# A nanobody against a Pseudomonas DUF3077 protein

The starting design is a 121-residue nanobody lying against a mostly helical face of a DUF3077 domain-containing protein from Pseudomonas.

Target sequence: MANEPLPELVITGPINRVMELEGKRYALEFVRALGASIRREPIRTKAIADLTRYAVAHPSSVASGIKQVIDMLREA

Starting nanobody: QVQLVETGGGLVQPGGSLRLSCTASGFSVSDYSSNWVRQAPGKGLEWLSSISRSGDEILYADSVKGRFTISRDNAKNTLYLQMNSLQPDDTAVYFCAKSSPLNFPPPRTYWGQGTQVTVSS

Numbering is sequential along each chain, not an antibody scheme. All structures and outcomes here are computed, not measured.

The binder's CDR3 gathers around target Tyr26 and Tyr54, packing through Leu102 and Pro107 and making backbone hydrogen bonds to Tyr54. Framework residues Leu45, Trp47 and Trp111 cover the target stretch from Val56 to Pro59. Each step edits the incumbent, the best design so far.

## Step 1: position 102

Serine goes in place of Leu102, which packs against target Glu22, Tyr26, Tyr54 and Val62. Compared with the incumbent, this is predicted to reduce affinity. No reliable pose emerges, but a small polar side chain probably cannot replace leucine's packing.

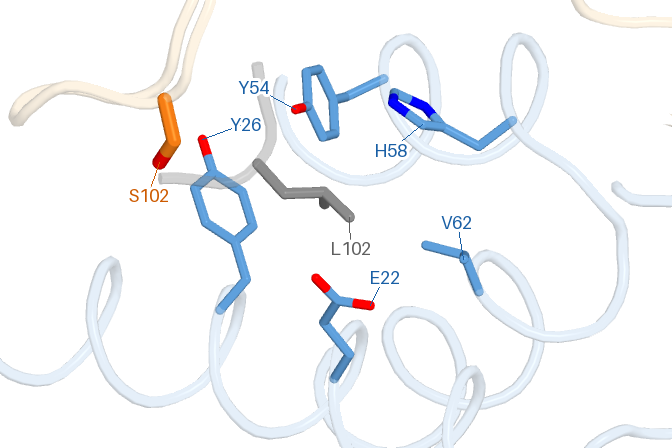
Serine (orange) in place of Leu102 (gray), overlaid on the earlier pose, with target Glu22, Tyr26, Tyr54 and Val62 in blue. In every panel, a dashed line is a polar contact in that particular model; the text goes by what most predictions agree on, which may be fewer bonds.

## Step 2: position 101

Isoleucine goes in place of Pro101, whose backbone hydrogen-bonds to target Tyr54. The variant is expected to lose much of its affinity. Its placement is uncertain; proline's ring may be needed to shape the loop.

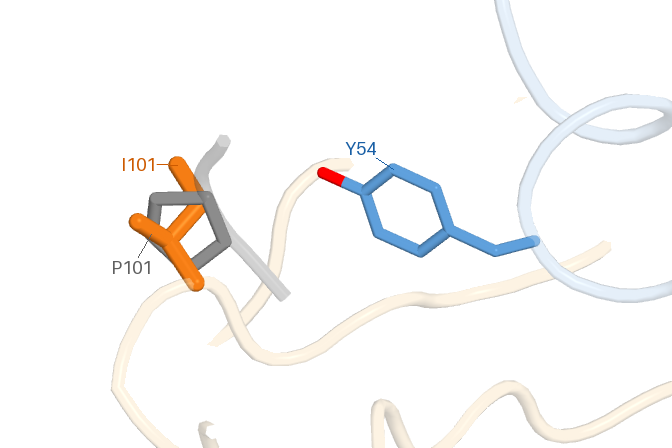
Isoleucine in place of Pro101, beside target Tyr54.

## Step 3: position 105

Leucine goes in place of Pro105, which only grazes target Tyr26 and Phe30. In the model, this seems to favor complex formation strongly, and the variant becomes the incumbent. Leu105 packs against both rings and target Glu29. The added hydrophobic burial likely outweighs binder Pro107's lost contact with target Asp50.

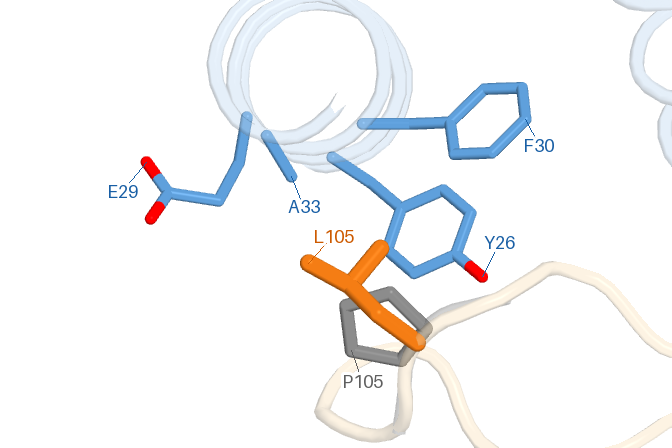
Leucine in place of Pro105, with target Tyr26, Glu29 and Phe30.

## Step 4: positions 100 and 106

Threonine goes in place of both Ser100, whose backbone bonds to target Tyr54, and Pro106, which rests on target Phe30. The binder is predicted to underperform the incumbent badly. Thr100 keeps the bond, but Thr106 merely brushes target Tyr26, and binder Leu105 leaves both its aromatic partners. The loop probably shifts, though either edit could be responsible.

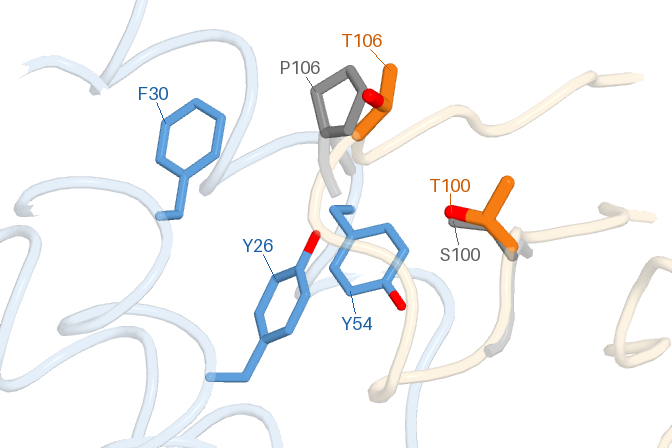
Threonines in place of Ser100 and Pro106, with target Tyr26, Phe30 and Tyr54.

## Step 5: position 99

Threonine goes in place of Ser99, which lightly contacts target Tyr54, Ala57 and His58. Predicted affinity goes up, and the edit is kept. Thr99 packs against Tyr54 and His58, its extra methyl apparently filling a small gap.

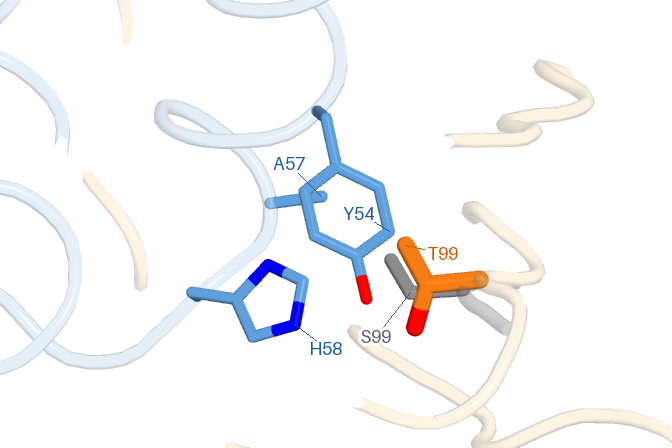
Threonine in place of Ser99, with target Tyr54, Ala57 and His58.

## Step 6: position 35

Glutamate goes in place of CDR1's Asn35, which in the incumbent just reaches target Ala57. This is predicted to reduce affinity sharply. Without a dependable pose, one can only suspect that a longer, charged side chain is costly to bury here.

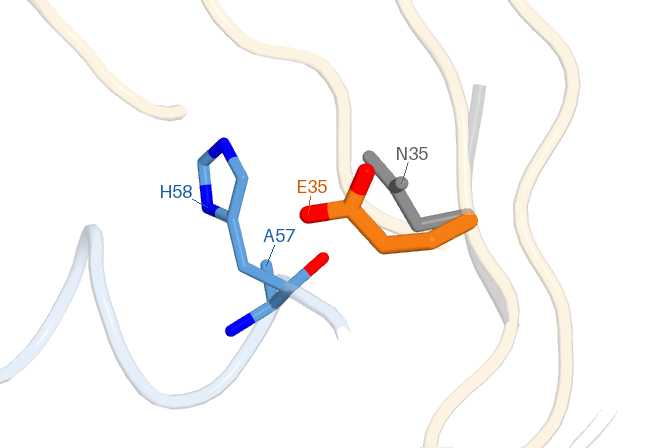
Glutamate in place of Asn35, overlaid on the earlier pose, near target Ala57 and His58.

## Step 7: positions 100 and 107

Valine goes in place of Ser100, backbone-bonded to target Tyr54, and tryptophan in place of Pro107, which contacts target Tyr26, Phe30 and Tyr54. The variant is expected to lose affinity heavily. Trp107 additionally reaches target Ala27, Leu51 and Ile66, but binder Phe104 and Leu105 lose their hold on Tyr26. The indole may displace its neighbors, although valine's contribution cannot be separated.

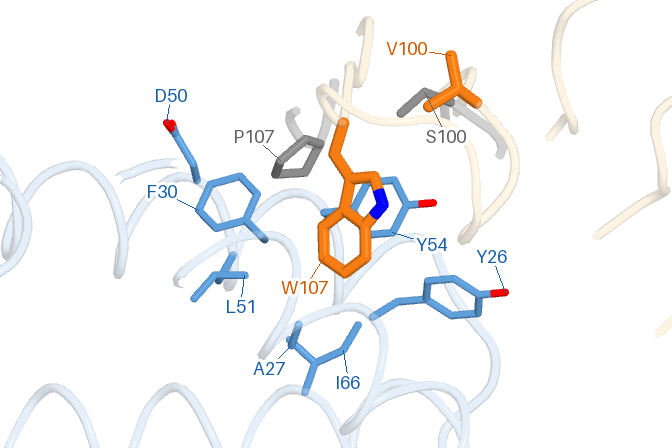
Valine in place of Ser100 and tryptophan in place of Pro107, with target Tyr26, Phe30, Leu51 and Tyr54.

## Step 8: position 101

Valine goes in place of Pro101, a backbone partner of target Tyr54. Relative to the incumbent, this seems to strongly disfavor the modelled complex. The pose is unresolved. Both beta-branched replacements fare alike, suggesting that hydrophobicity cannot substitute for proline's geometry.

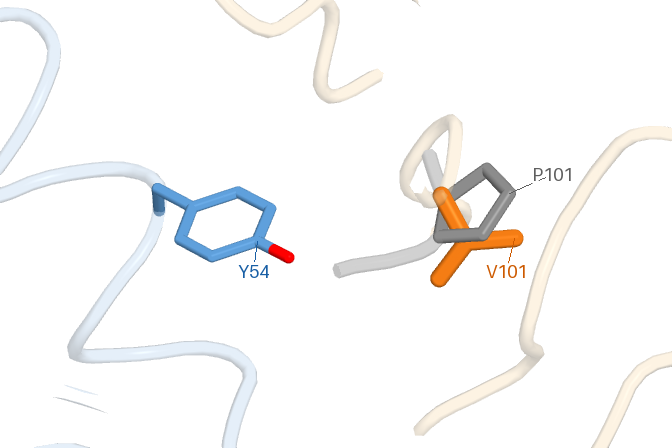
Valine in place of Pro101, beside target Tyr54.

## Step 9: positions 104 and 107

Arginine goes in place of Phe104, whose backbone bonds to target Tyr26, and methionine in place of Pro107, set against target Tyr26, Phe30 and Tyr54. The binder is predicted to outperform the incumbent, and both edits carry forward.

Arg104 retains the backbone bond, while Met107 adds target Asp50 and Leu51 to the aromatic contacts. New hydrogen bonds join binder Ser100 to Tyr26 and binder Trp111 to the backbone of target Arg53, although binder Pro101 loses its bond and Pro106 its packing. Flexible methionine plausibly suits this recess, but neither edit is tested alone.

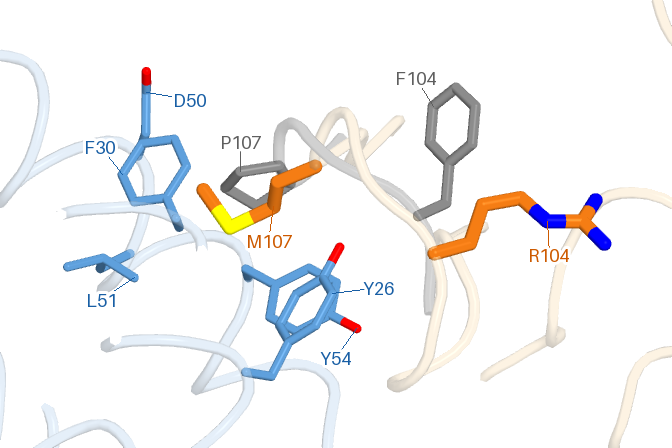
Arginine in place of Phe104 and methionine in place of Pro107, with target Tyr26, Phe30, Asp50, Leu51 and Tyr54.

## Step 10: positions 99 and 107

Histidine goes in place of Thr99, which touches target Tyr54 and His58, and isoleucine in place of Met107 in the recess. Predicted affinity drops steeply. His99 hydrogen-bonds to target Ala57 and His58, and Ile107 keeps methionine's partners, but the Ser100 and Trp111 bonds gained in step 9 disappear. These mixed changes do not readily explain so large a drop.

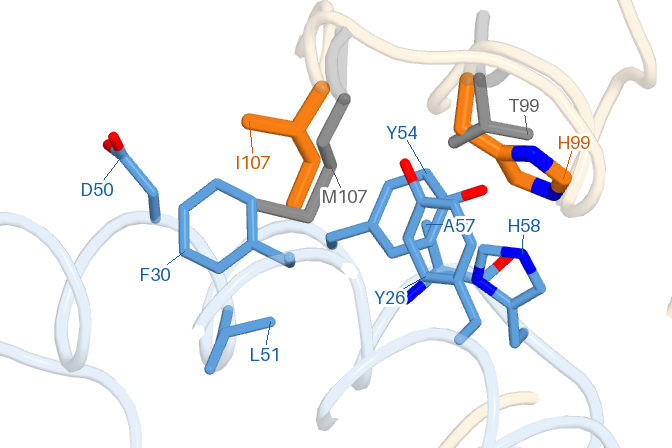
Histidine in place of Thr99 and isoleucine in place of Met107, with target Phe30, Tyr54, Ala57 and His58.

## Step 11: position 99

Tyrosine goes in place of Thr99, against target Tyr54 and His58. This is predicted to weaken binding greatly. Tyr99 adds packing with target Ala57, yet the same two hydrogen bonds vanish. A ring here may be bulky enough to unseat the surrounding interface.

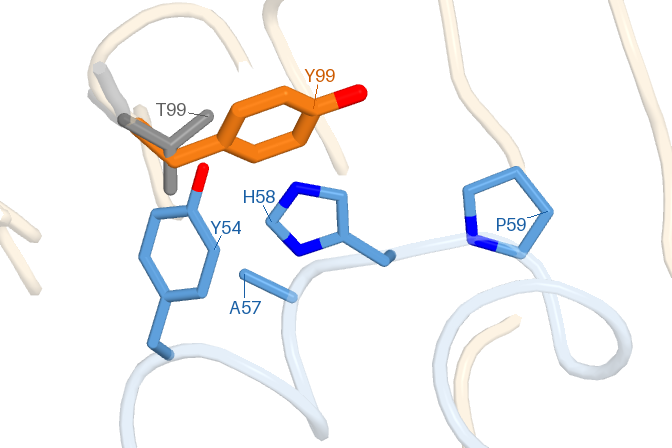
Tyrosine in place of Thr99, with target Tyr54, Ala57 and His58.

## Step 12: position 100

Glutamate goes in place of Ser100, which bonds to target Tyr26 through its hydroxyl and Tyr54 through its backbone. The variant is expected to lose affinity. Only the backbone bond survives, suggesting that the short hydroxyl matters.

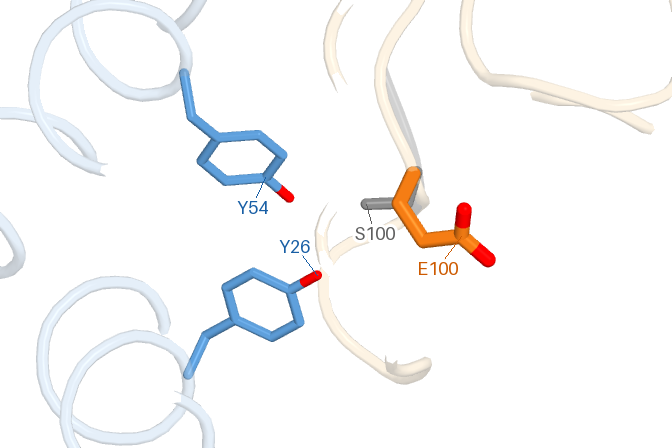
Glutamate in place of Ser100, with target Tyr26 and Tyr54.

## Step 13: positions 102 and 105

Tryptophan goes in place of Leu102, which contacts target Glu22, Tyr26, Tyr54 and Val62, and arginine in place of Leu105, which covers target Tyr26, Glu29 and Phe30. The pair seems to disfavor the predicted complex markedly. Trp102 trades Tyr26 and Val62 for target His58, while Arg105 swaps packing for a bond to Glu29's backbone. Lost hydrophobic contact at either site could be the cause.

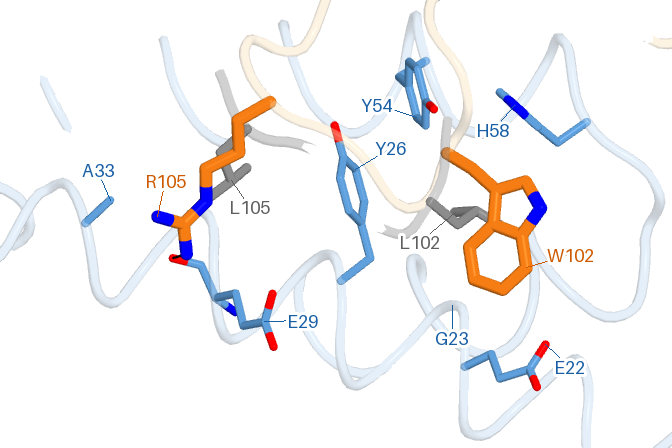
Tryptophan in place of Leu102 and arginine in place of Leu105, with target Glu22, Tyr26, Glu29 and Tyr54.

## Step 14: position 105

Phenylalanine goes in place of Leu105, on target Tyr26, Glu29 and Phe30. The binder is predicted to perform about like the incumbent, so leucine stays. The ring meets the same partners, implying that either hydrophobe covers this patch adequately.

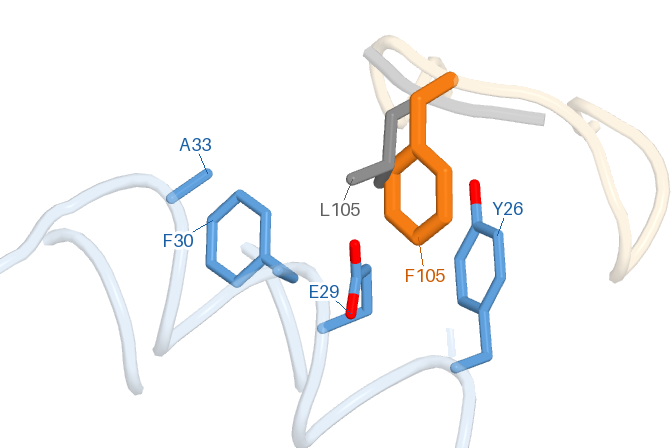
Phenylalanine in place of Leu105, with target Tyr26, Glu29 and Phe30.

## Step 15: positions 107 and 108

Leucine goes in place of both Met107, whose contacts extend to target Leu51, and Arg108, which skims target Tyr54. Predicted affinity goes down. Leu107 misses Leu51, Leu108 remains peripheral, and binder Trp111 loses its hydrogen bond. Shorter reach may be to blame, though so may the removed charge.

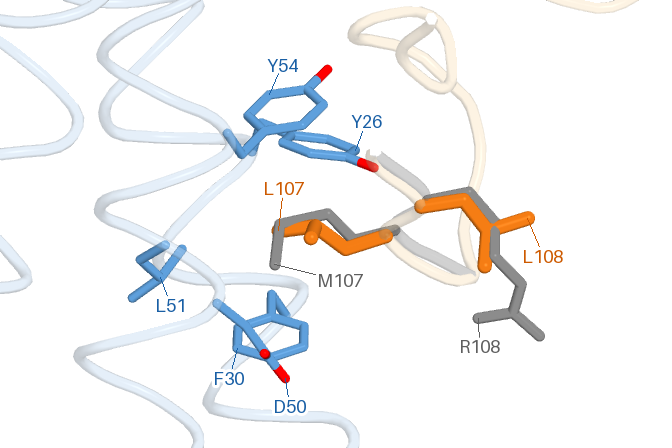
Leucines in place of Met107 and Arg108, with target Phe30, Leu51 and Tyr54.

## Step 16: positions 102 and 107

Tryptophan goes in place of Leu102 and isoleucine in place of Met107; both old residues touch target Tyr26 and Tyr54. The variant is expected to suffer a large loss of affinity. Trp102 again gives up Tyr26, and Ile107 loses target Asp50 and Leu51. Poorer shape matching at one or both sites is likely.

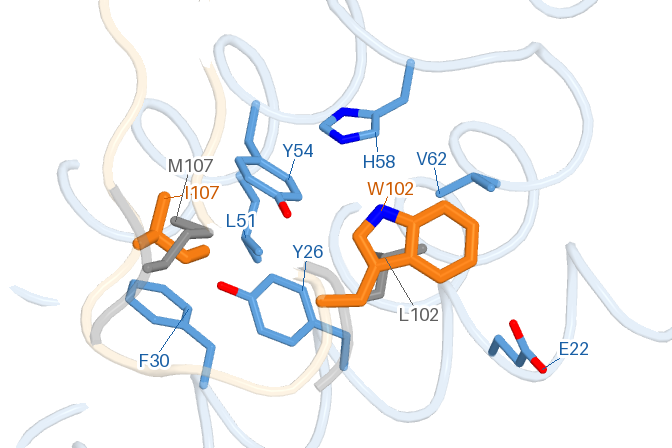
Tryptophan in place of Leu102 and isoleucine in place of Met107, with target Tyr26, Phe30, Leu51 and Tyr54.

## The best design and what the target wants

The step 9 variant ranks best, with predicted binding far better than the start. It carries Thr99, Arg104, Leu105 and Met107.

Final nanobody: QVQLVETGGGLVQPGGSLRLSCTASGFSVSDYSSNWVRQAPGKGLEWLSSISRSGDEILYADSVKGRFTISRDNAKNTLYLQMNSLQPDDTAVYFCAKTSPLNRLPMRTYWGQGTQVTVSS

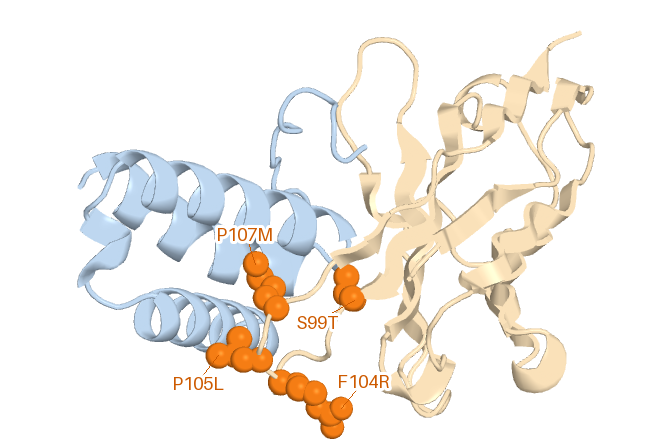
The final complex, with the target pale blue, the binder pale orange and side chains that differ from the start as orange spheres.

The predictions favor a CDR3 that fits hydrophobic side chains around target Tyr26, Phe30 and Tyr54: leucine at 102, leucine or phenylalanine at 105, and methionine at 107, the last supported only alongside Arg104. They prefer small hydroxyl residues nearby, threonine at 99 for packing and serine at 100 for hydrogen bonding, with proline retained at 101. Framework Leu45, Trp47 and Trp111, never varied, complete the interface.

They disfavor rings at binder position 99, glutamate at 35 or 100, beta-branched residues at 101 and serine at 102. Tryptophan at 102 or 107 also fares poorly, though only paired edits test it. Extra contacts at one position seem a poor bargain when they loosen the loop's grip on target Tyr26.